# Mutants of a minibinder against a PRELI-like family-domain-containing protein

The target is a PRELI-like family-domain-containing protein from *Phyllosticta*, possibly one domain of it.

Target sequence: MKIFSTSHDFNYSWEEVSIANWRKYSPWNKKTPHVIAVDTLARHVDPETGILRTERLITCHQSAPKWLSSFLGGTEVSHVYETSYVDPRTKTVTMCSTNMTWADLLSVRETVVYKPCAAARNSKTTFEQTAQIVAMCGGWQKVKNSIEQFTVERFSQNAAKGREGFEMVLEMSRRVFAQERERLAQQVEAKL

Starting minibinder, the first baseline: HSKRERKKLKKLYRLLKAALEHNVGMVFFFGGGGFFYFPFSSSKDRKELKEILEIIEEELESE

Both the complexes and the effects of mutations on binding are computed from modeled structures, and none of it has been tested in the laboratory.

## 1. K8R and F35P

The first mutant carries two mutations. K8, on the binder's first helix, only brushes target D104, L105 and M136. F35, on the second strand, makes slight contact with target C60 and V80.

K8R with F35P, and the predicted consequence for complex formation with the target: about no difference. The baseline stays as it was.

R8 now rests against target M136. P35 touches target Y25, V35, I58, C60 and V80, and its backbone hydrogen-bonds to target H34. Y37 of the binder also reaches H34. Arginine keeps lysine's positive charge, which may be why position 8 tolerates it. The added contacts around P35 bring no predicted gain.

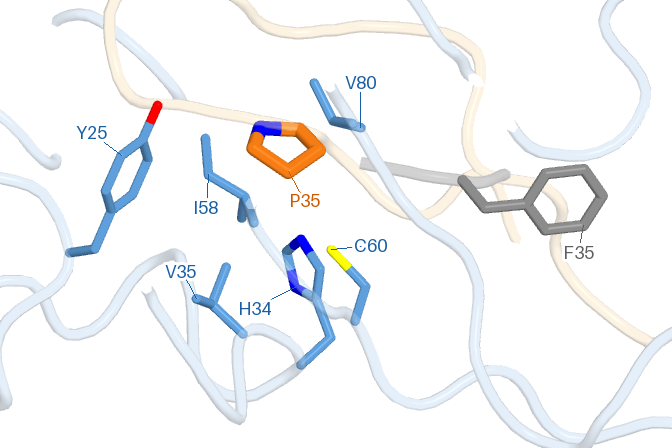
Close-up of F35P, with the old binder laid onto the new pose: old side chain gray, new one orange, and target residues, including Y25, H34, C60 and V80, blue. Throughout, dashed lines are the polar contacts of just the one model drawn; the discussion ignores those that don't recur across predictions.

## 2. E5R and L9W

Both mutations fall on helix 1, where E5 and L9 each lie against target W140. One reverses a charge; the other swaps leucine for a much bulkier aromatic.

The grip of the E5R/L9W variant on the target is predicted to loosen greatly, so the baseline is kept.

The model no longer settles on a reliable placement, so there are no new contacts to interpret. The added bulk at position 9 or the reversed charge at position 5 could be disruptive, but this mutant cannot say which matters.

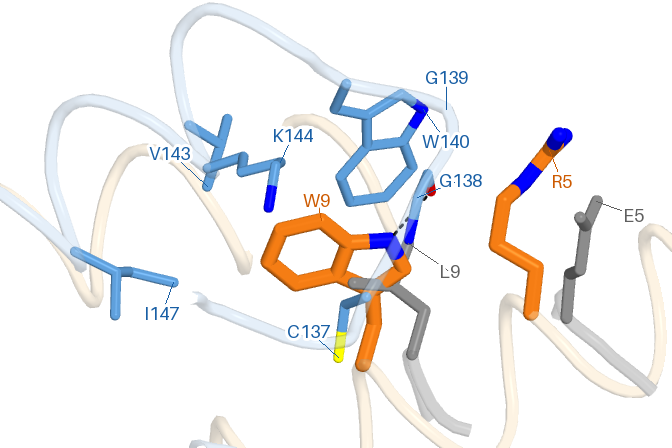
Close-up of L9W and E5R, with target residues including G138, G139, W140 and V143.

## 3. H1P and A18L

H1, in the loop that opens the binder, touches target G139 and W140. A18, further along helix 1, sits on target L68.

Assuming the binder acquires H1P and A18L, the complex with the target is predicted to be less stable. Neither mutation is carried forward.

P1 keeps both of the old contacts. L18 gains some, meeting target W67, L68 and F71, while the binder's V24 also reaches L68. The contacts therefore don't explain the loss. More hydrophobic surface against the target is evidently no guarantee of a better prediction.

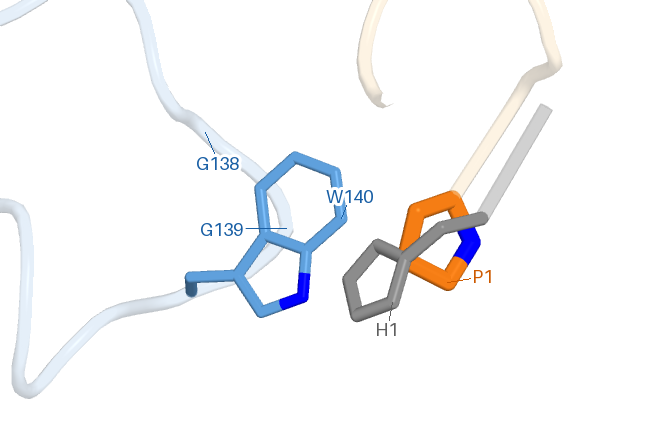
Close-up of H1P, with target residues G138, G139 and W140.

## 4. E5D, F29Y, F35M and P39V

Four mutations come together. E5 contacts target W140, F29 on strand 1 has no steady partner, F35 lightly touches target C60 and V80, and P39, in a loop, lies on target R154.

E5D, F29Y, F35M and P39V, and their predicted consequence for complex formation: roughly no difference. The baseline is unchanged.

The binder shifts in its site. D5 stays on W140, Y29 meets target Y25, T32 and V35, and M35 moves to target N158 and K161. V39 loses the R154 contact. Elsewhere, H22 reaches target L68, F28 reaches W102, and the backbone of V27 hydrogen-bonds to S78. Aspartate preserves glutamate's negative charge, which may help position 5 accept it. Otherwise, gains and losses seem to offset each other.

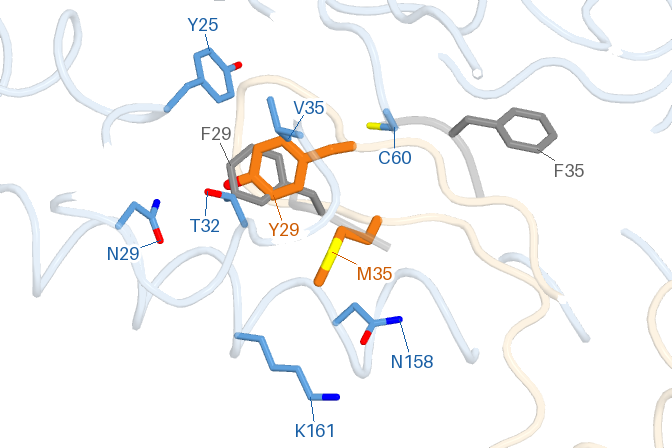
Close-up of F29Y and F35M, with target residues including Y25, V35, N158 and K161.

## 5. F28Y and F29L

These neighbors sit on strand 1. F28 lies against target V108; F29 has no lasting contact.

The grip of the F28Y/F29L variant on the target is predicted neither to tighten nor to loosen appreciably, and the baseline stands.

Y28 leaves V108 for target N158, a polar residue that suits its hydroxyl. L29 settles among target Y25, V35, I58 and C60, and the binder's K8 picks up L105. A plausible reading is that leucine's new hydrophobic contacts make up for what position 28 gives up.

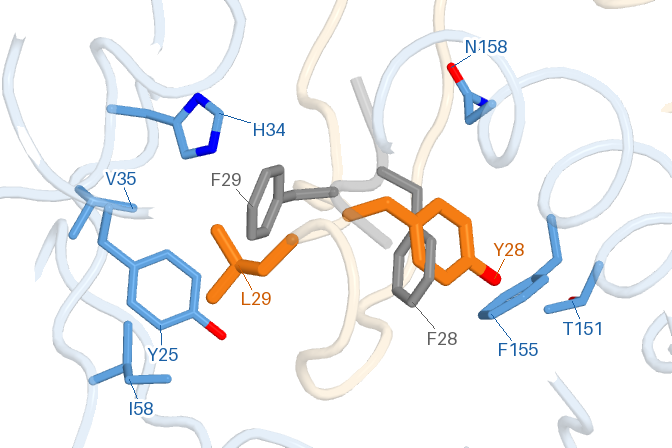
Close-up of F29L and F28Y, with target residues including Y25, V35, I58 and N158.

## 6. F35Y and I56G

F35 again has only its light touch on target C60 and V80. I56, on helix 2, rests on target V143.

Assuming the binder acquires F35Y and I56G, the complex is predicted to be far less stable. The baseline remains in place.

No trustworthy pose emerges, so the new contacts cannot be read. I56G removes an entire hydrophobic side chain and puts flexible glycine in a helix, a likely source of trouble. Still, F35Y came with it, and the two effects cannot be separated.

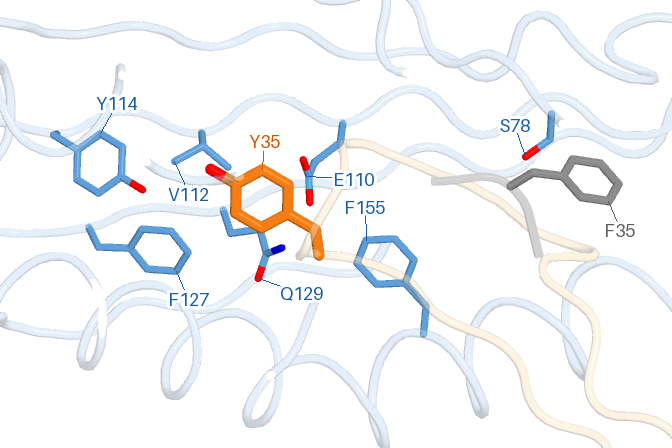
Close-up of F35Y, with the variant laid onto the earlier design's pose and target residues including V112, Y114, F127 and F155.

## 7. E5D, K8R, F30I and E59A

E5 and E59, on opposite helices, both contact target W140. K8 brushes D104, L105 and M136. F30, on strand 1, lies across target F155, N158, A159 and G162.

E5D, K8R, F30I and E59A, and their predicted consequence for complex formation: a gain. All four mutations enter the baseline.

D5 touches target G138 as well as W140, R8 still only brushes its neighbors, and A59 stays on W140. I30 moves to target Y25, T32, C60 and V80. In addition, F28 reaches W102, and the backbones of V27 and F35 hydrogen-bond to S78 and N158. Isoleucine's greasy side chain suits C60 and V80, a likely contribution, though the gain belongs to the set.

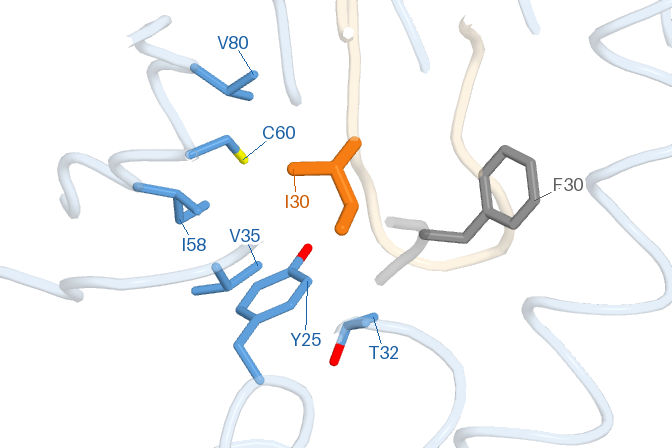
Close-up of F30I, with the old binder laid onto the new pose and target residues including Y25, T32, C60 and V80.

## 8. L12I and F36L

In the new baseline, L12 on helix 1 touches target L105 and I147. F36 on strand 2 covers F150, T151 and R154.

The grip of the L12I/F36L variant on the target is predicted to tighten. Both mutations join the baseline.

I12 contacts target L105 and C137; L36 contacts T151, R154 and F155. Nearby, L16 takes up I147, F40 reaches F150 and D45 reaches R154, while K11 gives up a salt bridge with D104 and F38 leaves F150. Both replacements stay hydrophobic, and the smaller L36 may let its surroundings settle better. The pair shares the credit.

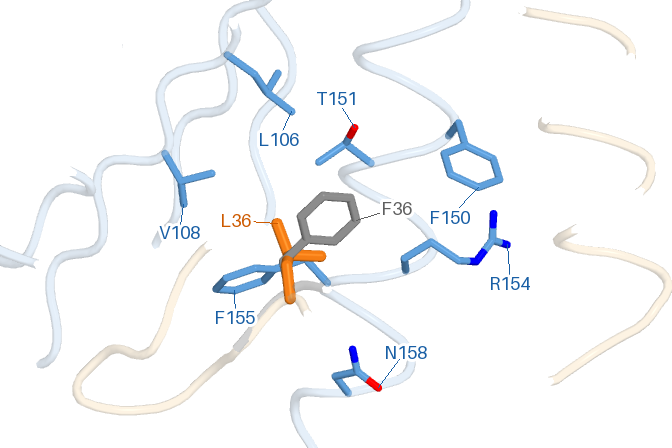
Close-up of F36L, with target residues including F150, T151, R154 and F155.

## 9. K11R and G34A

K11 lies along target F71, L72 and L105 on helix 1. G34, in the loop between the strands, hydrogen-bonds through its backbone to target E110.

Assuming the binder acquires K11R and G34A, the complex is predicted to be less stable. The baseline holds.

R11 forms a salt bridge with target D104 but keeps only L105 of its earlier contacts. A34 touches A159, and G31 takes over the backbone bond to E110. F35 gains H34, but G25 loses its backbone pairing with S63, and F29 leaves S97 and T98. One new salt bridge apparently doesn't repay these losses.

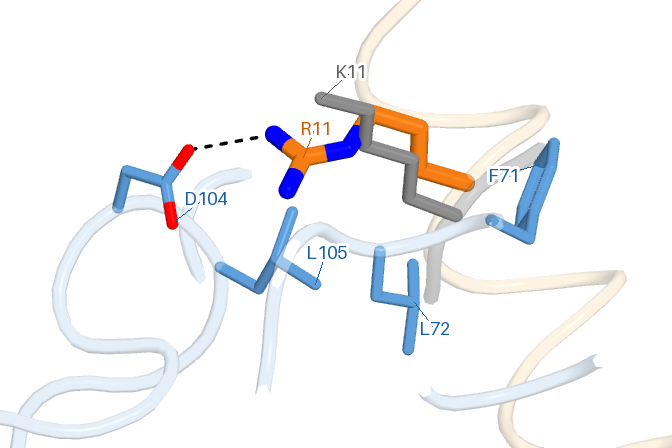
Close-up of K11R, with target residues F71, L72, D104 and L105.

## 10. R8Y, F28L, G34D and F40L

R8 sits on target M136. F28 fills a site formed by N99, W102, L106 and V108. G34 offers its backbone to E110, and F40, in a loop, contacts F150 and R154.

R8Y, F28L, G34D and F40L, and their predicted consequence for complex formation: a large loss. None is kept.

L28 retains only target W102, L40 has no steady partner, and Y8 merely brushes its surroundings. D34 hydrogen-bonds to Q129 and touches A159, but its negative charge lies near that of E110. L9 gains V143, K11 regains its D104 salt bridge and F35 reaches H34; L16, G25 and I30 lose contacts. Charge repulsion and lost aromatic contact are both plausible causes.

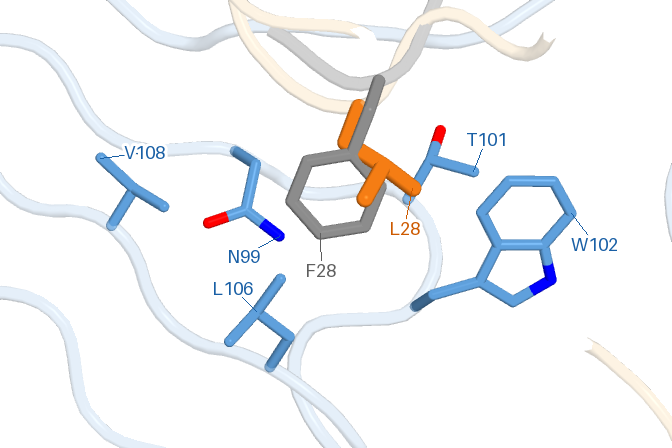
Close-up of F28L, with target residues including N99, W102, L106 and V108.

## 11. A18N, F35A, K44M and E48A

A18 touches target W67 and L68. F35 now lies on N158, K161 and G162, with a backbone hydrogen bond to N158. On helix 2, K44 sits near the like-charged R154, while E48 contacts F150 and forms a salt bridge with R154, despite having E153 close by.

The grip of the A18N/F35A/K44M/E48A variant on the target is predicted to loosen. The baseline is retained.

N18 and M44 find no steady contact. A35 keeps only the backbone bond, and A48 only F150. V24 gains L68, but L16, G25 and G32 each lose a contact. The missing E48 salt bridge and F35 side chain probably outweigh relief of the K44 repulsion.

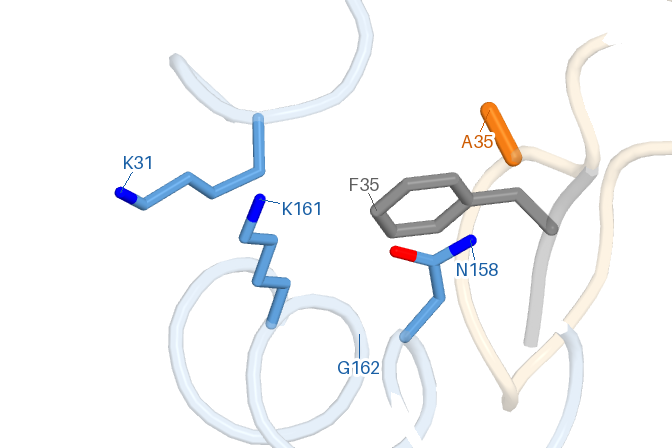
Close-up of F35A, with target residues K31, N158, K161 and G162.

## 12. I12E, G32Y, F35Y and L49W

I12 contacts target L105 and C137. G32 hydrogen-bonds through its backbone to K24, Y25 and E110. F35 covers N158, K161 and G162, and L49 on helix 2 rests on F150.

Assuming the binder acquires I12E, G32Y, F35Y and L49W, the complex is predicted to be far less stable. The baseline does not change.

Y32 trades those backbone bonds for side-chain hydrogen bonds to N21 and contacts with N21, K24, M95, Y114 and F166. E12 keeps L105, Y35 keeps N158, and W49 stays on F150. K11, R14 and L16 lose contacts. A charged E12 beside hydrophobic L105 is one likely problem among several.

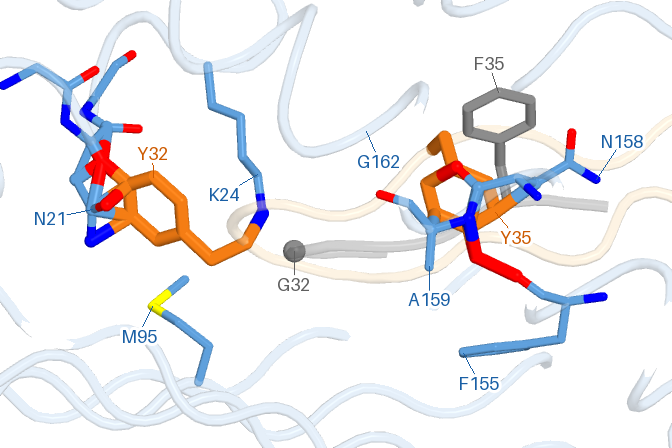
Close-up of G32Y and F35Y, with target residues including N21, K24, M95 and N158.

## 13. K11L and A59G

K11 spans target F71, L72 and L105, and A59 contacts W140 from helix 2.

K11L with A59G, and the predicted consequence for complex formation: a loss. The baseline carries on without them.

L11 keeps F71 and L105 but not L72, and G59 barely meets W140. R8 gains L105 and F38 gains F150, while L16 loses I147. Removing alanine's small side chain probably weakens the W140 contact, although K11L may contribute too.

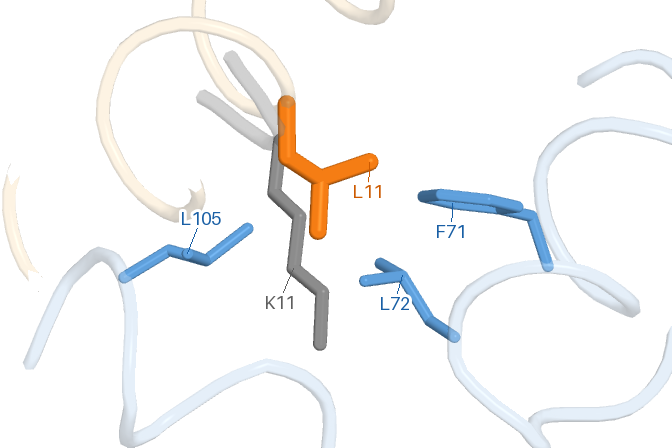
Close-up of K11L, with target residues F71, L72 and L105.

## 14. H1S, F28D, L36F and L49K

H1 touches target G139 and W140 and hydrogen-bonds to W140. F28 occupies its site at N99, W102, L106 and V108. L36 lies on T151, R154 and F155, and L49 on F150.

The grip of the H1S/F28D/L36F/L49K variant on the target is predicted to loosen greatly. The baseline survives intact.

The pose shifts. S1 retains only W140, D28 only grazes Q62, and F36 moves to N158, with a backbone hydrogen bond there. K49 still touches F150. R8, K11 and I12 find new partners, but contacts to M136, I147 and S63 disappear. Placing a charge at position 28, where an aromatic met a largely hydrophobic site, is the likeliest fault, though not an isolated one.

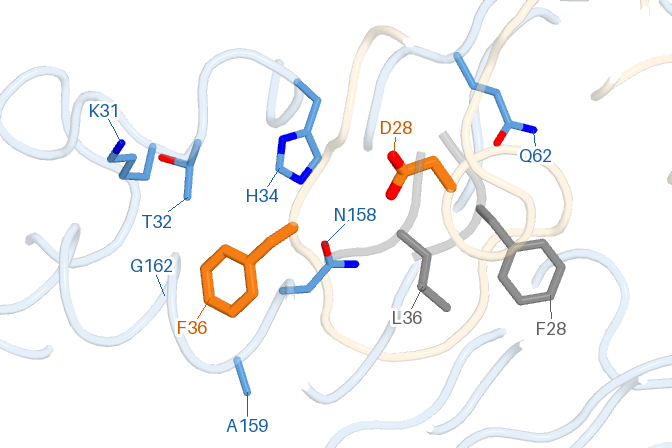
Close-up of L36F and F28D, with the old binder laid onto the new pose and target residues including T32, Q62, N158 and A159.

## 15. G33S and G34A

These adjacent loop glycines both hydrogen-bond through their backbones to target E110.

Assuming the binder acquires G33S and G34A, the complex is predicted to be less stable. Both mutations are dropped.

S33 keeps its backbone bond, but A34 loses its own and barely touches G162. F38 gains T151, while G25, V27 and F29 lose contacts with S63, Q62 and S97. Side chains may fit poorly in this glycine loop, though the mutant doesn't separate the two positions.

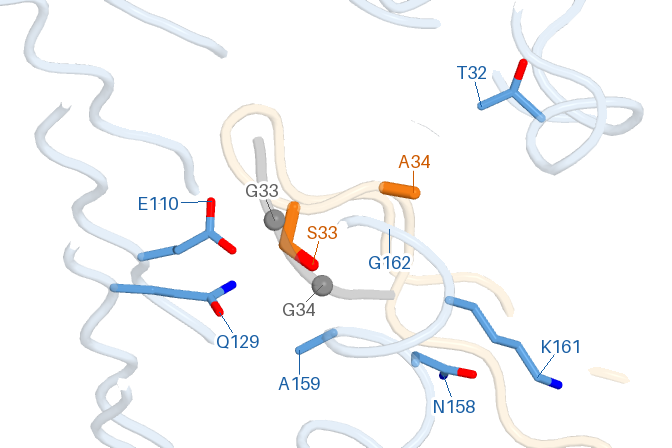
Close-up of G33S and G34A, with target residues including E110, N158, A159 and G162.

## The best design and what this target wants

The best predicted design is the mutant from section 8: the starting sequence plus E5D, K8R, L12I, F30I, F36L and E59A.

Final sequence: HSKRDRKRLKKIYRLLKAALEHNVGMVFFIGGGGFLYFPFSSSKDRKELKEILEIIEEALESE

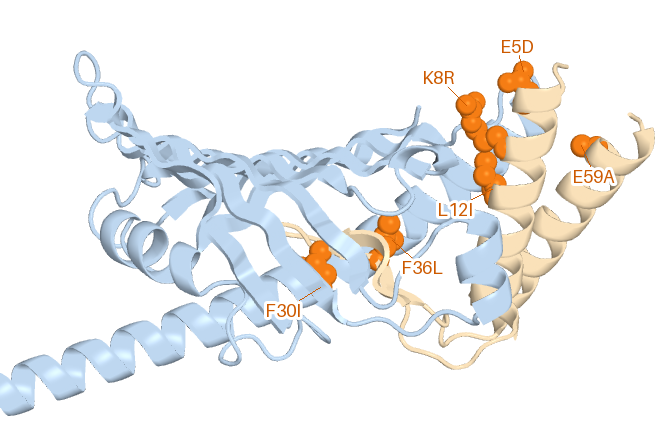
The whole final complex, with the target pale blue, the binder pale orange, and side chains that differ from the start shown as orange spheres.

The predictions favor a largely hydrophobic binder face with a few well-placed charges. On helix 1, I12 meets target L105 and C137, and L16 meets I147. On helix 2, L49, I52, I55 and I56 cover F150, I147 and V143. These positions want medium-sized greasy side chains; mutants with glycine at 56, or a charge at 12 or 49, fare far worse, always alongside other mutations.

On the strands, F28 fills the site around W102, L106 and V108. Tyrosine there, paired with F29L, was neutral in the original baseline; leucine and aspartate each appeared in much poorer sets later. I30 and L36 belong to winning combinations. Position 35 accepted proline and methionine early on, but sets containing alanine or tyrosine did worse.

Near W140, the predictions favor a small acidic residue at 5 and alanine at 59. D45 and E48 suit the positive charge of target R154. K11 is best left alone: arginine and leucine both came with losses. So is A18, where neither leucine nor asparagine helped.

Finally, keep the loop glycines from 31 to 34, whose backbones meet target K24, Y25 and E110. Every set that altered 32, 33 or 34 scored worse, and an acidic side chain near E110 looks especially unwise.